Student: What surface does this antibody Fv cover on its target, the acyl carrier protein from Burkholderia?

Tutor: A mostly helical patch, where exposed hydrophobic side chains lie among aspartates and glutamates. Every structure and binding effect here is computed, not measured.

Student: The target sequence is: MELSEAQATTEHRVKTIIREQLCISNPAIDNGASFQTDLGADSLDIVEMTMTLEDEFGFEIPDSKMLQLTTVQSVIDYCAANAGKVPA

The starting heavy and light chains, each numbered sequentially, are: VH: EVQLVQSGAEVKKPGASVKVSCKASGYISTNGLMHWVRQAPGQGLEWIGGILPSSGRAYYRRKFQGRVTMTADTSTSTVYMELSSLRSEDTAVYYCARLFEKDRETGELTSYWGQGTLVTVSS VL: DVQVTQSPSSLSASVGDRVTITCRSSQSPSPSNIFIMRSWYLHKPGKAPQLLIYDLSKRASGVPDRFSGSGSGTDFTLTISSLQPEDFATYYCLQRRKSPTTFGQGTKVEIK

Folding the sequences together gives this model.
């Protein structure tokens, strides 16, 4: 699989999780959007989204790292760098 | 309408195991934990643990680590909690619960609880 | 494990009274513990518990305006601004991160 295809697949998987967690009806999510200030995520949303991302990509995200992952793009990049498998 | 329906009451002897089931009907998200909470006679609510039904990943309060196992069967929308090496102190009503679930109509949170399962441990 | 201590254990009040219940967590807030949910549940005999307040101060779906939550540091409170007859119940605070979840011991509120 080419790197650009893996990145796009990771983007799709991450955005699917975000839309479901935040109940976003608008299909366009800006990759630069901040979860809390732009997408309206609360603490429960962040916690549950983190757990769902860990399950989807098969790795743990430390709390200290989750503090740094404030935008959609930052989560996509982190999941792409740390995922051990391609999407089904 | 969301309902959580639990298996019936159990009477057990010390040292035995019990397995309680919790079947969900109606829509609930698979992205949140299904929690297990108990209440012993005259006592408050005590969290036991929770399971993410989508992955089967379970999380346990340290006090119960090694004695509790939680599993999920997504094909039947059912979660299970098994508690082993029962003692008289384990006599309680056991609840399954979505402690937090988004109400899709309002966007605010709500909760859903099973009816409770009485487990009595007596010699 | 995180401990959450709730006070008082019980109280009696009249309809219309302002009631305040407090919980204190053994876990201090820090930059590494930002994602902490603090909430309140109501439990009446013979009924399932009911979520009242989540994320410190947000009211759950359908919860009346007389219920409010606040807090700072390790302390968080539930306030009922004007107690109603239907508010007699046992109230529990709850603190959660990813998985670790702790209930307070409960406060029984009795109407005089």
């Amino acid at each position: 699989m080419e790197l650009s295809e893996a990145q796009a697949t990771t983007e799709h998987r991450v955005k699917t999780i975000i839309r479901e967690q935040l109940c976003i009806s608008n299909p366009a999510i800006d990759n630069g959007a901040s979860f809390q200030t732009d997408l309206g995520a609360d603490s429960l949303d962040i916690v549950e989204m983190t757990m769902t991302l860990e399950d989807e990509f098969g790795f743990e995200i430390p709390d200290s790292k989750m503090l740094q992952l404030t935008t959609v793009q930052s989560v996509i990049d982190y999941c792409a760098a740390n995922a051990g498998k391609v999407p089904a | 309408e969301v309902q959580l329906v639990q298996s019936g009451a159990e009477v057990k002897k010390p040292g035995a195991s019990v397995k309680v089931s919790c079947k969900a009907s109606g829509y609930i998200s698979t992205n949140g934990l299904m929690h297990w909470v108990r209440q012993a006679p005259g006592q408050g609510l005590e969290w036991i643990g929770g399971i993410l039904p989508s992955s089967g990943r379970a999380y346990y309060r340290r006090k119960f680590q090694g004695r509790v196992t939680m599993t999920a069967d997504t094909s039947t929308s059912t979660v299970y909690m098994e508690l082993s090496s029962l003692r008289s102190e384990d006599t309680a009503v056991y609840y399954c619960a979505r402690l937090f679930e988004k109400d899709r109509e309002t966007g605010e949170l709500t909760s859903y609880w099973g009816q409770g399962t009485l487990v009595t441990v007596s010699s | 494990d995180v401990q959450v201590t709730q006070s008082p254990s019980s109280l009696s009040a009249s309809v219309g009274d302002r009631v305040t219940i407090t919980c204190r967590s053994s876990q201090s807030p820090s930059p590494s513990n930002i994602f902490i949910m603090r909430s309140w549940y109501l439990h009446k005999p013979g009924k399932a518990p009911q979520l009242l307040i989540y994320d410190l101060s947000k009211r759950a779906s359908g919860v009346p305006d007389r219920f409010s939550g606040s807090g700072s540091g390790t302390d968080f409170t539930l306030t009922i601004s004007s107690l109603q007859p239907e508010d007699f119940a046992t109230y529990y605070c709850l603190q959660r991160r990813k998985s670790p979840t702790t209930f307070g011991q409960g406060t029984k509120v009795e109407i005089k």

Heavy N31, in CDR-H1, only grazes target E20, Q21, E48 and T52. What consequence do you predict for target engagement with N31R?

Tutor: Probably little change. The arginine forms a salt bridge with target E20, but this brings no clear benefit, and the parent sequence keeps asparagine.

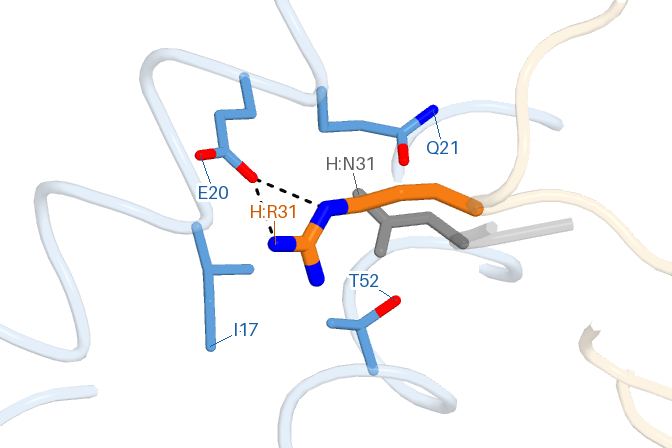
Heavy N31R near target E20, Q21 and T52, with the old side chain gray, the new one orange and target residues blue. Each close-up shows one of several predicted models, with close polar atoms joined by dashes; the text goes by what most predictions agree on, which may be fewer bonds.

Student: Heavy K102 in CDR-H3 forms a salt bridge with target D45, and light S32 in CDR-L1 brushes target D63 and L67. Explain what heavy K102G with light S32K does to binding.

Tutor: The pair is predicted to impair it severely, and no reliable bound arrangement emerges. Losing the salt bridge is a plausible cause, though this variant cannot separate the mutations.

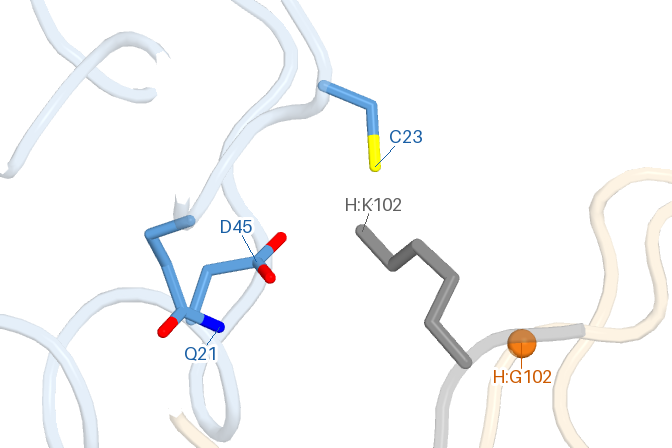
Heavy K102G with target Q21, C23 and D45.

Student: Heavy F100 in CDR-H3 rests against target L44. Does F100V improve recognition?

Tutor: No, predicted recognition is about the same. Valine still reaches target L44, while heavy L109 loses that contact and the light chain gains contact with target S43 and D63. The ring seems dispensable, but F100 stays.

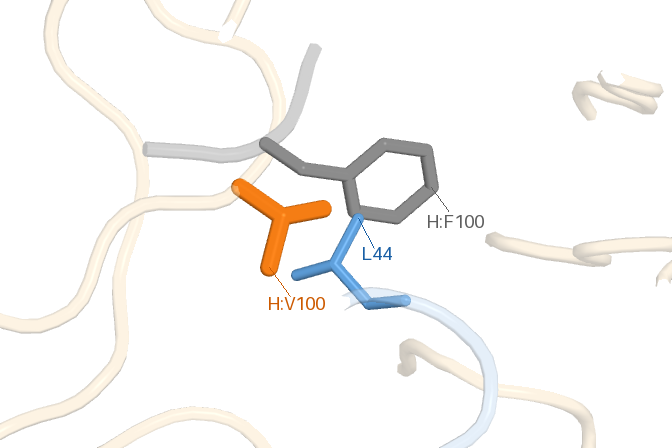
Heavy F100V beside target L44.

Student: Light K98 in CDR-L3 lies against target M51, pairs with target E54 and hydrogen-bonds to the backbone of target I61. In what direction, if any, would K98Y move binding?

Tutor: Downward, in the prediction. The variant's contacts are uncertain, but tyrosine lacks the charge and flexibility that probably let lysine reach past a methionine to an acid.

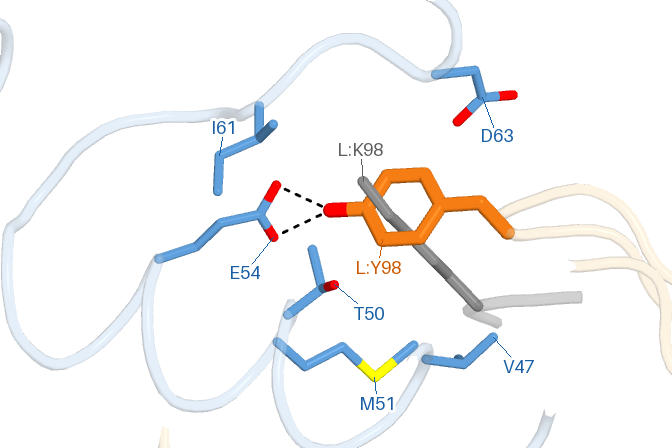
Light K98Y among target M51, E54 and I61.

Student: Heavy R57 in CDR-H2 makes a salt bridge with target E60. What's the verdict on R57L?

Tutor: Unfavourable, with weaker binding expected. The antibody cannot be placed with confidence. Leucine is shorter and uncharged, so it presumably has little to offer this acidic stretch.

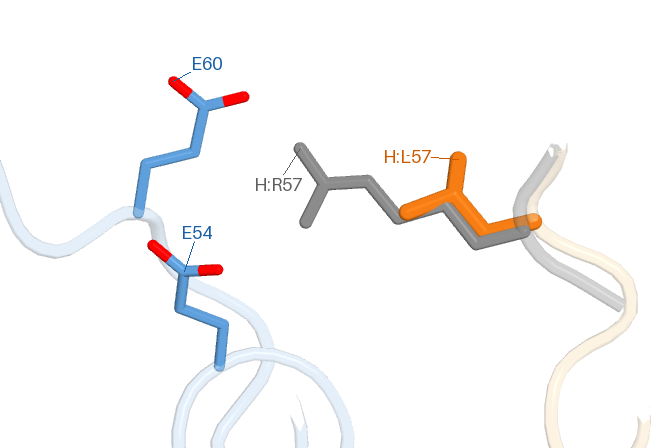
Heavy R57L, laid onto the parent's pose, near target E54 and E60.

Student: Heavy G32 in CDR-H1 only just reaches target E48. Is G32D expected to keep, gain or lose binding?

Tutor: Likely to keep it. The aspartate sits against target E48 despite their like charges. New contacts elsewhere, including light N33 with target L67, may offset the repulsion. The parent sequence retains glycine.

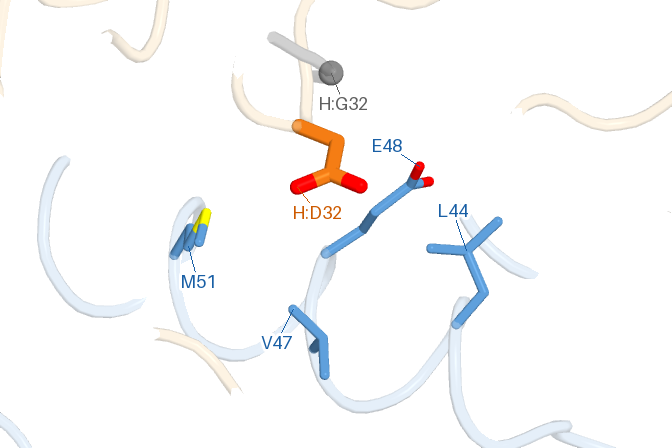
Heavy G32D with target L44, V47, E48 and M51.

Student: Heavy L52 in CDR-H2 leans on target M51. Predict the consequence of L52V for engagement.

Tutor: Probably no real change, so leucine stays. The shorter valine hardly reaches target M51, while light M37 picks up target S43. Heavy L33 and Y59 also meet that methionine, which may explain the tolerance.

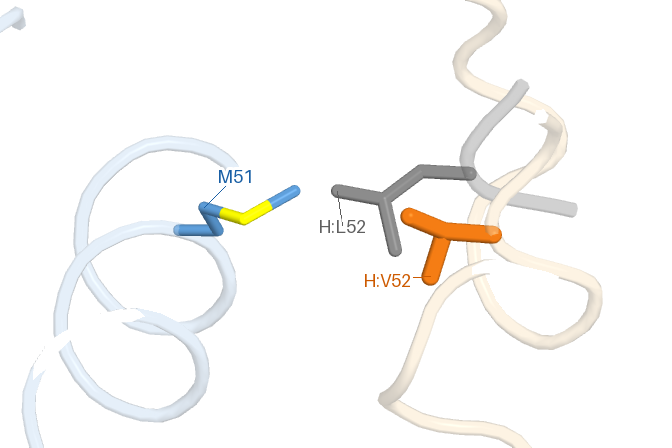
Heavy L52V beside target M51.

Student: Back to heavy R57 and its salt bridge with target E60. What does R57Y do to binding?

Tutor: It impairs predicted binding and leaves no dependable structure. Since both leucine and the larger, more polar tyrosine fall short, positive charge looks like the useful property.

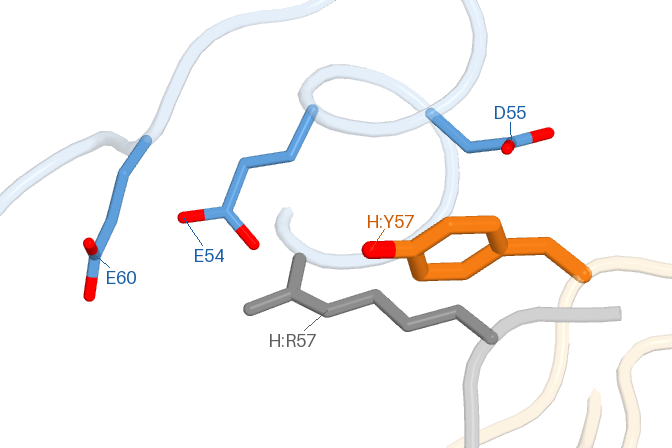
Heavy R57Y near target E54, D55 and E60.

Student: Heavy K102 pairs with target D45. Does K102Y confer improved recognition?

Tutor: No, modelled recognition worsens, and the new contacts cannot be assigned. This mutation stands alone, so it shows that the position matters, probably because tyrosine cannot replace the ionic pairing.

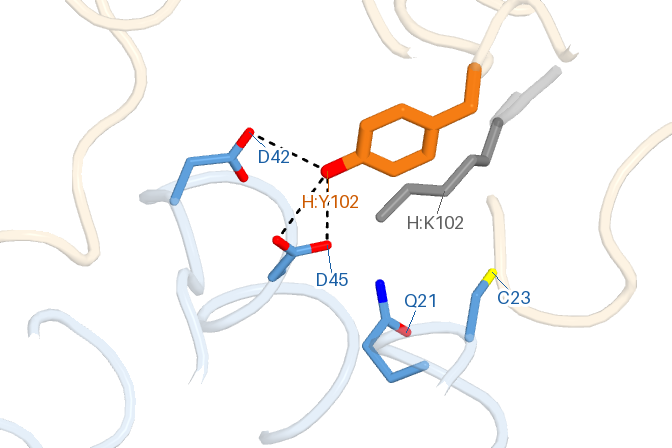
Heavy K102Y with target Q21, C23, D42 and D45.

Student: Light R97 in CDR-L3 forms a salt bridge with target D63. Which way, if any, would R97W move binding?

Tutor: Upward, by prediction, and R97W enters the parent sequence. Tryptophan hydrogen-bonds to target D63 and lies against it and target V47 and M66. The indole apparently covers hydrophobic surface while still satisfying the acid. Elsewhere, heavy N31 gains a hydrogen bond to target Q21, and light F35 slips off target L67.

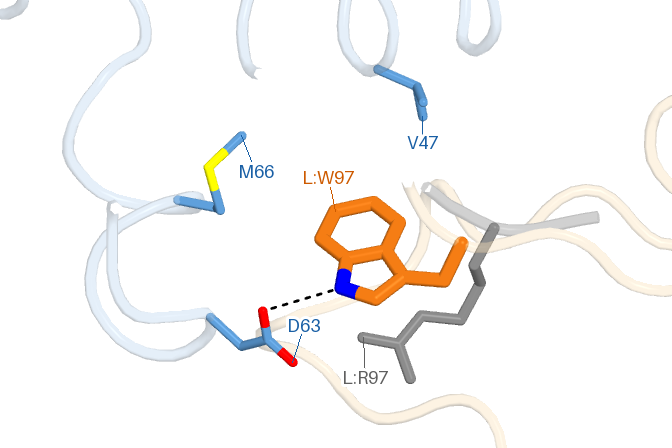
Light R97W among target V47, D63 and M66.

Student: Heavy G32 still just grazes target E48. What's the verdict on G32I?

Tutor: Unfavourable, with weaker computed binding. Isoleucine presses on target E48, and heavy N31 loses its hydrogen bond to target Q21, although heavy R57 and light K98 gain contacts. Aspartate is tolerated in the earlier parent sequence, so the trouble may be branched, nonpolar bulk beside a charged group.

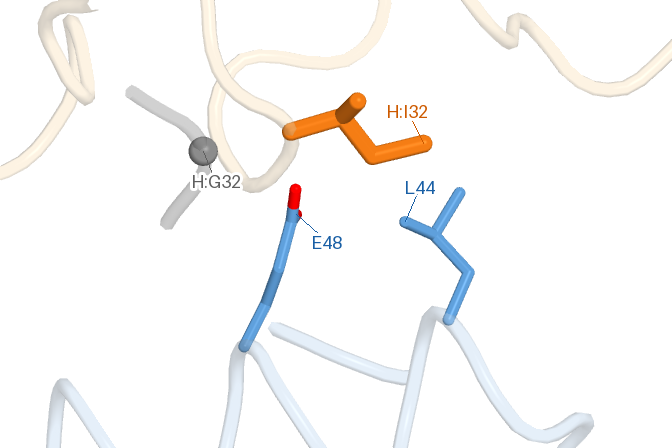
Heavy G32I beside target L44 and E48.

Student: Heavy L33 in CDR-H1 contacts target M51. Light R96 in CDR-L3, initially paired with target E48, now only skims it and target L44, V47 and M51. Should heavy L33M with light R96D keep, gain or lose binding?

Tutor: It is likely to lose a great deal, with no trustworthy model of the complex. An aspartate near target E48 could be repelled, but the methionine's share of the loss is unknown.

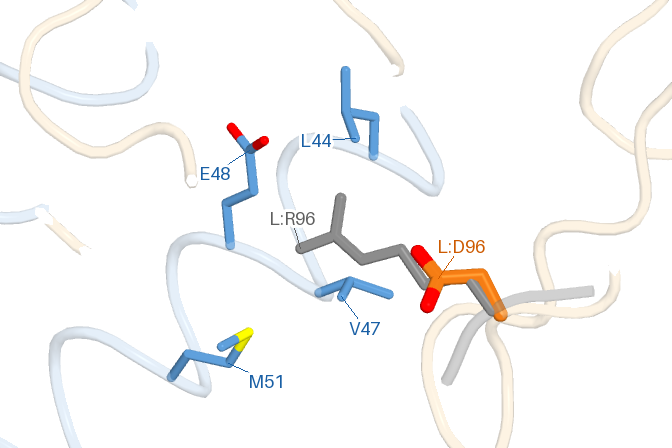
Light R96D, laid onto the parent's pose, near target L44, V47, E48 and M51.

Student: Light S32 now rests on target D63. Predict how S32E affects engagement.

Tutor: Probably very little. Glutamate touches target D63 and S64, and these contacts don't explain why the added negative charge is tolerated. Serine remains.

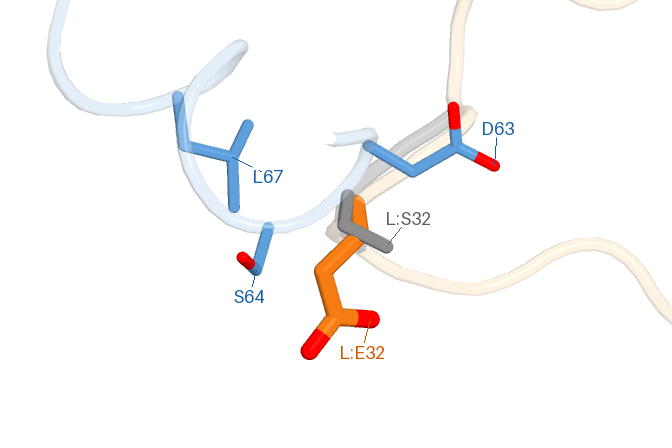
Light S32E with target D63, S64 and L67.

Student: Light R96 has only that glancing contact with target L44, V47, E48 and M51. Explain what R96F does.

Tutor: It enhances predicted binding and is carried forward. Phenylalanine settles against target V47, suggesting that a nonpolar ring suits this spot better than a loosely engaged charge. Heavy R57 also gains a salt bridge with target E54. Meanwhile, light W97 fits less closely against target D63, and light K98 loses its hydrogen bond to the target I61 backbone.

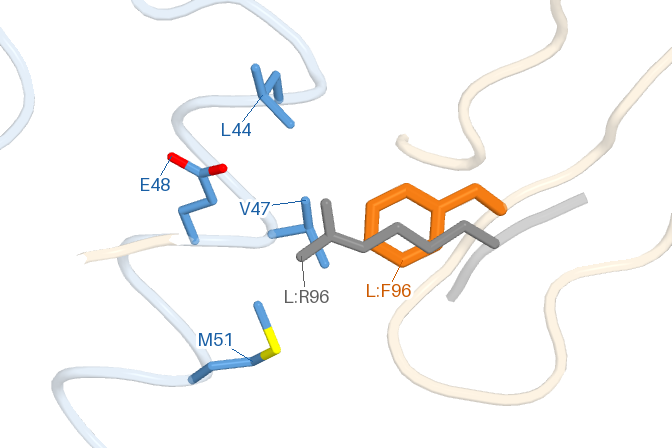
Light R96F among target L44, V47, E48 and M51.

Student: Light W97 now covers target I46, V47 and M66 and hydrogen-bonds to target D63. Does W97I improve recognition?

Tutor: No, recognition is expected to worsen. Isoleucine merely brushes target D63, and hydrogen bonds gained by light I34 and K98 don't make up the difference. Hydrophobicity alone seems insufficient without tryptophan's reach and its ring NH.

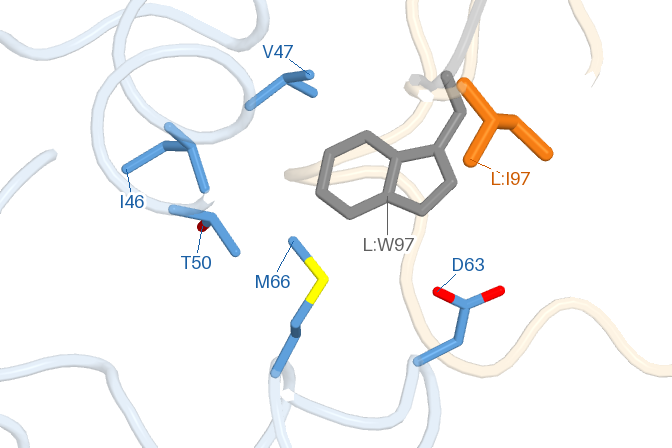
Light W97I with target I46, V47, D63 and M66.

Student: Heavy N31 is now in faint contact with target Q21, E48, M51 and T52. In what direction, if any, would N31S move binding?

Tutor: Predicted binding stays about where it is, and asparagine is kept. Serine hydrogen-bonds to target Q21 and E48. As with arginine here, the new polar contacts may do little more than replace those with water.

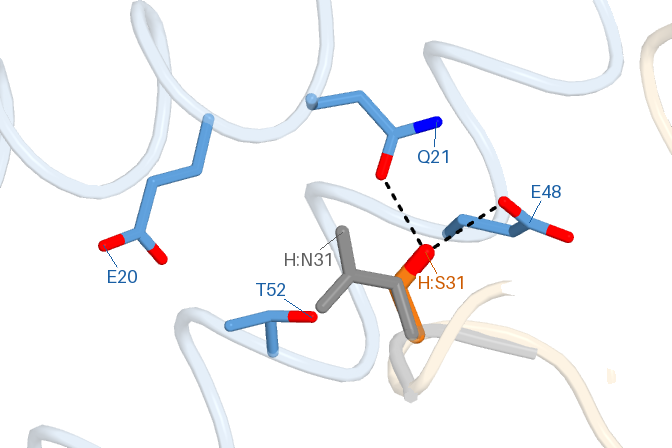
Heavy N31S near target E20, Q21, E48 and T52.

Student: Heavy K102 now pairs with target D42 and D45, while light N33 in CDR-L1 has no consistent target contact. What's the verdict on heavy K102R with light N33D?

Tutor: Favourable: computed binding improves, and both join the parent sequence. Arginine keeps the same salt bridges, the aspartate finds no steady partner, and light F35 regains target L67. Arginine's broad guanidinium group may span the acids better, but neither mutation can be credited alone.

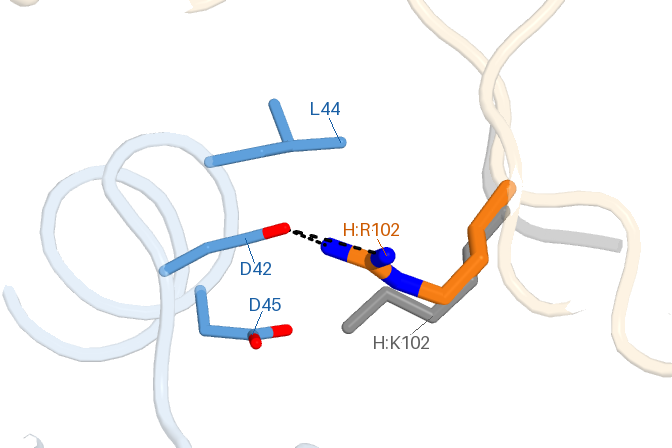
Heavy K102R with target D42, L44 and D45.

Student: Heavy G32 grazes target E48, and heavy R102 bridges target D42 and D45. Is heavy G32A with heavy R102S expected to keep, gain or lose binding?

Tutor: Likely to lose it heavily, and no convincing bound structure emerges. Alanine may contribute, but every variant lacking a positive charge at heavy 102 fares worse, which points to the lost salt bridges.

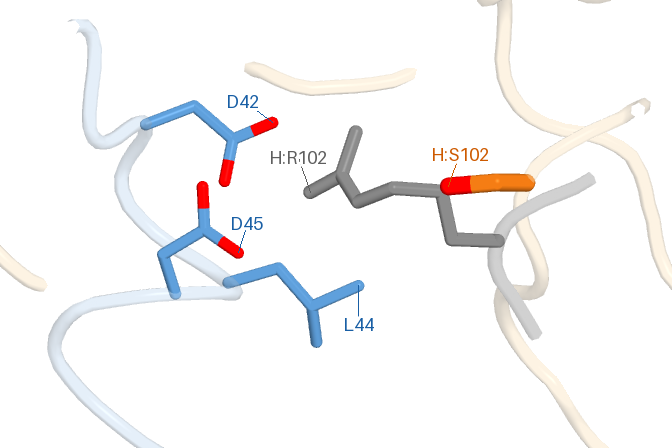
Heavy R102S with target D42, L44 and D45.

Student: Which design comes out best overall?

Tutor: The one carrying heavy K102R and light N33D, R96F and R97W. Its predicted binding is far better than the starting design's, and its interface is modelled with moderate confidence. Its sequence is: VH: EVQLVQSGAEVKKPGASVKVSCKASGYISTNGLMHWVRQAPGQGLEWIGGILPSSGRAYYRRKFQGRVTMTADTSTSTVYMELSSLRSEDTAVYYCARLFERDRETGELTSYWGQGTLVTVSS VL: DVQVTQSPSSLSASVGDRVTITCRSSQSPSPSDIFIMRSWYLHKPGKAPQLLIYDLSKRASGVPDRFSGSGSGTDFTLTISSLQPEDFATYYCLQFWKSPTTFGQGTKVEIK

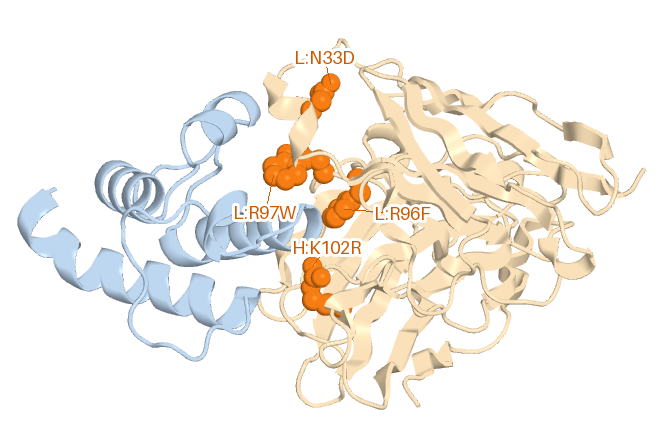
The whole final complex, with the target pale blue, the binder pale orange and side chains that differ from the start as orange spheres.

Student: So what does this target want from a binder?

Tutor: The predictions favour hydrophobic packing combined with well-placed positive charge. Aromatic side chains suit CDR-L3: light F96 meets target V47, and light W97 covers target I46, V47, T50 and M66 while hydrogen-bonding to target D63. Light F35 adds packing on target I46, M66 and L67. Heavy L33, L52 and Y59 surround target M51, and heavy F100 and L109 meet target L44, though valine is tolerated at heavy 52 or 100.

They also favour basic residues facing the acids: arginine or lysine at heavy 102 for target D42 and D45, heavy R57 for target E54 and D55 in the final model, and light K98 for target E54.

They argue against removing those charges, against isoleucine at light 97 or heavy 32 and, less certainly, against an acid at light 96. Extra polar contacts at heavy 31 or light 32 bring no clear predicted gain.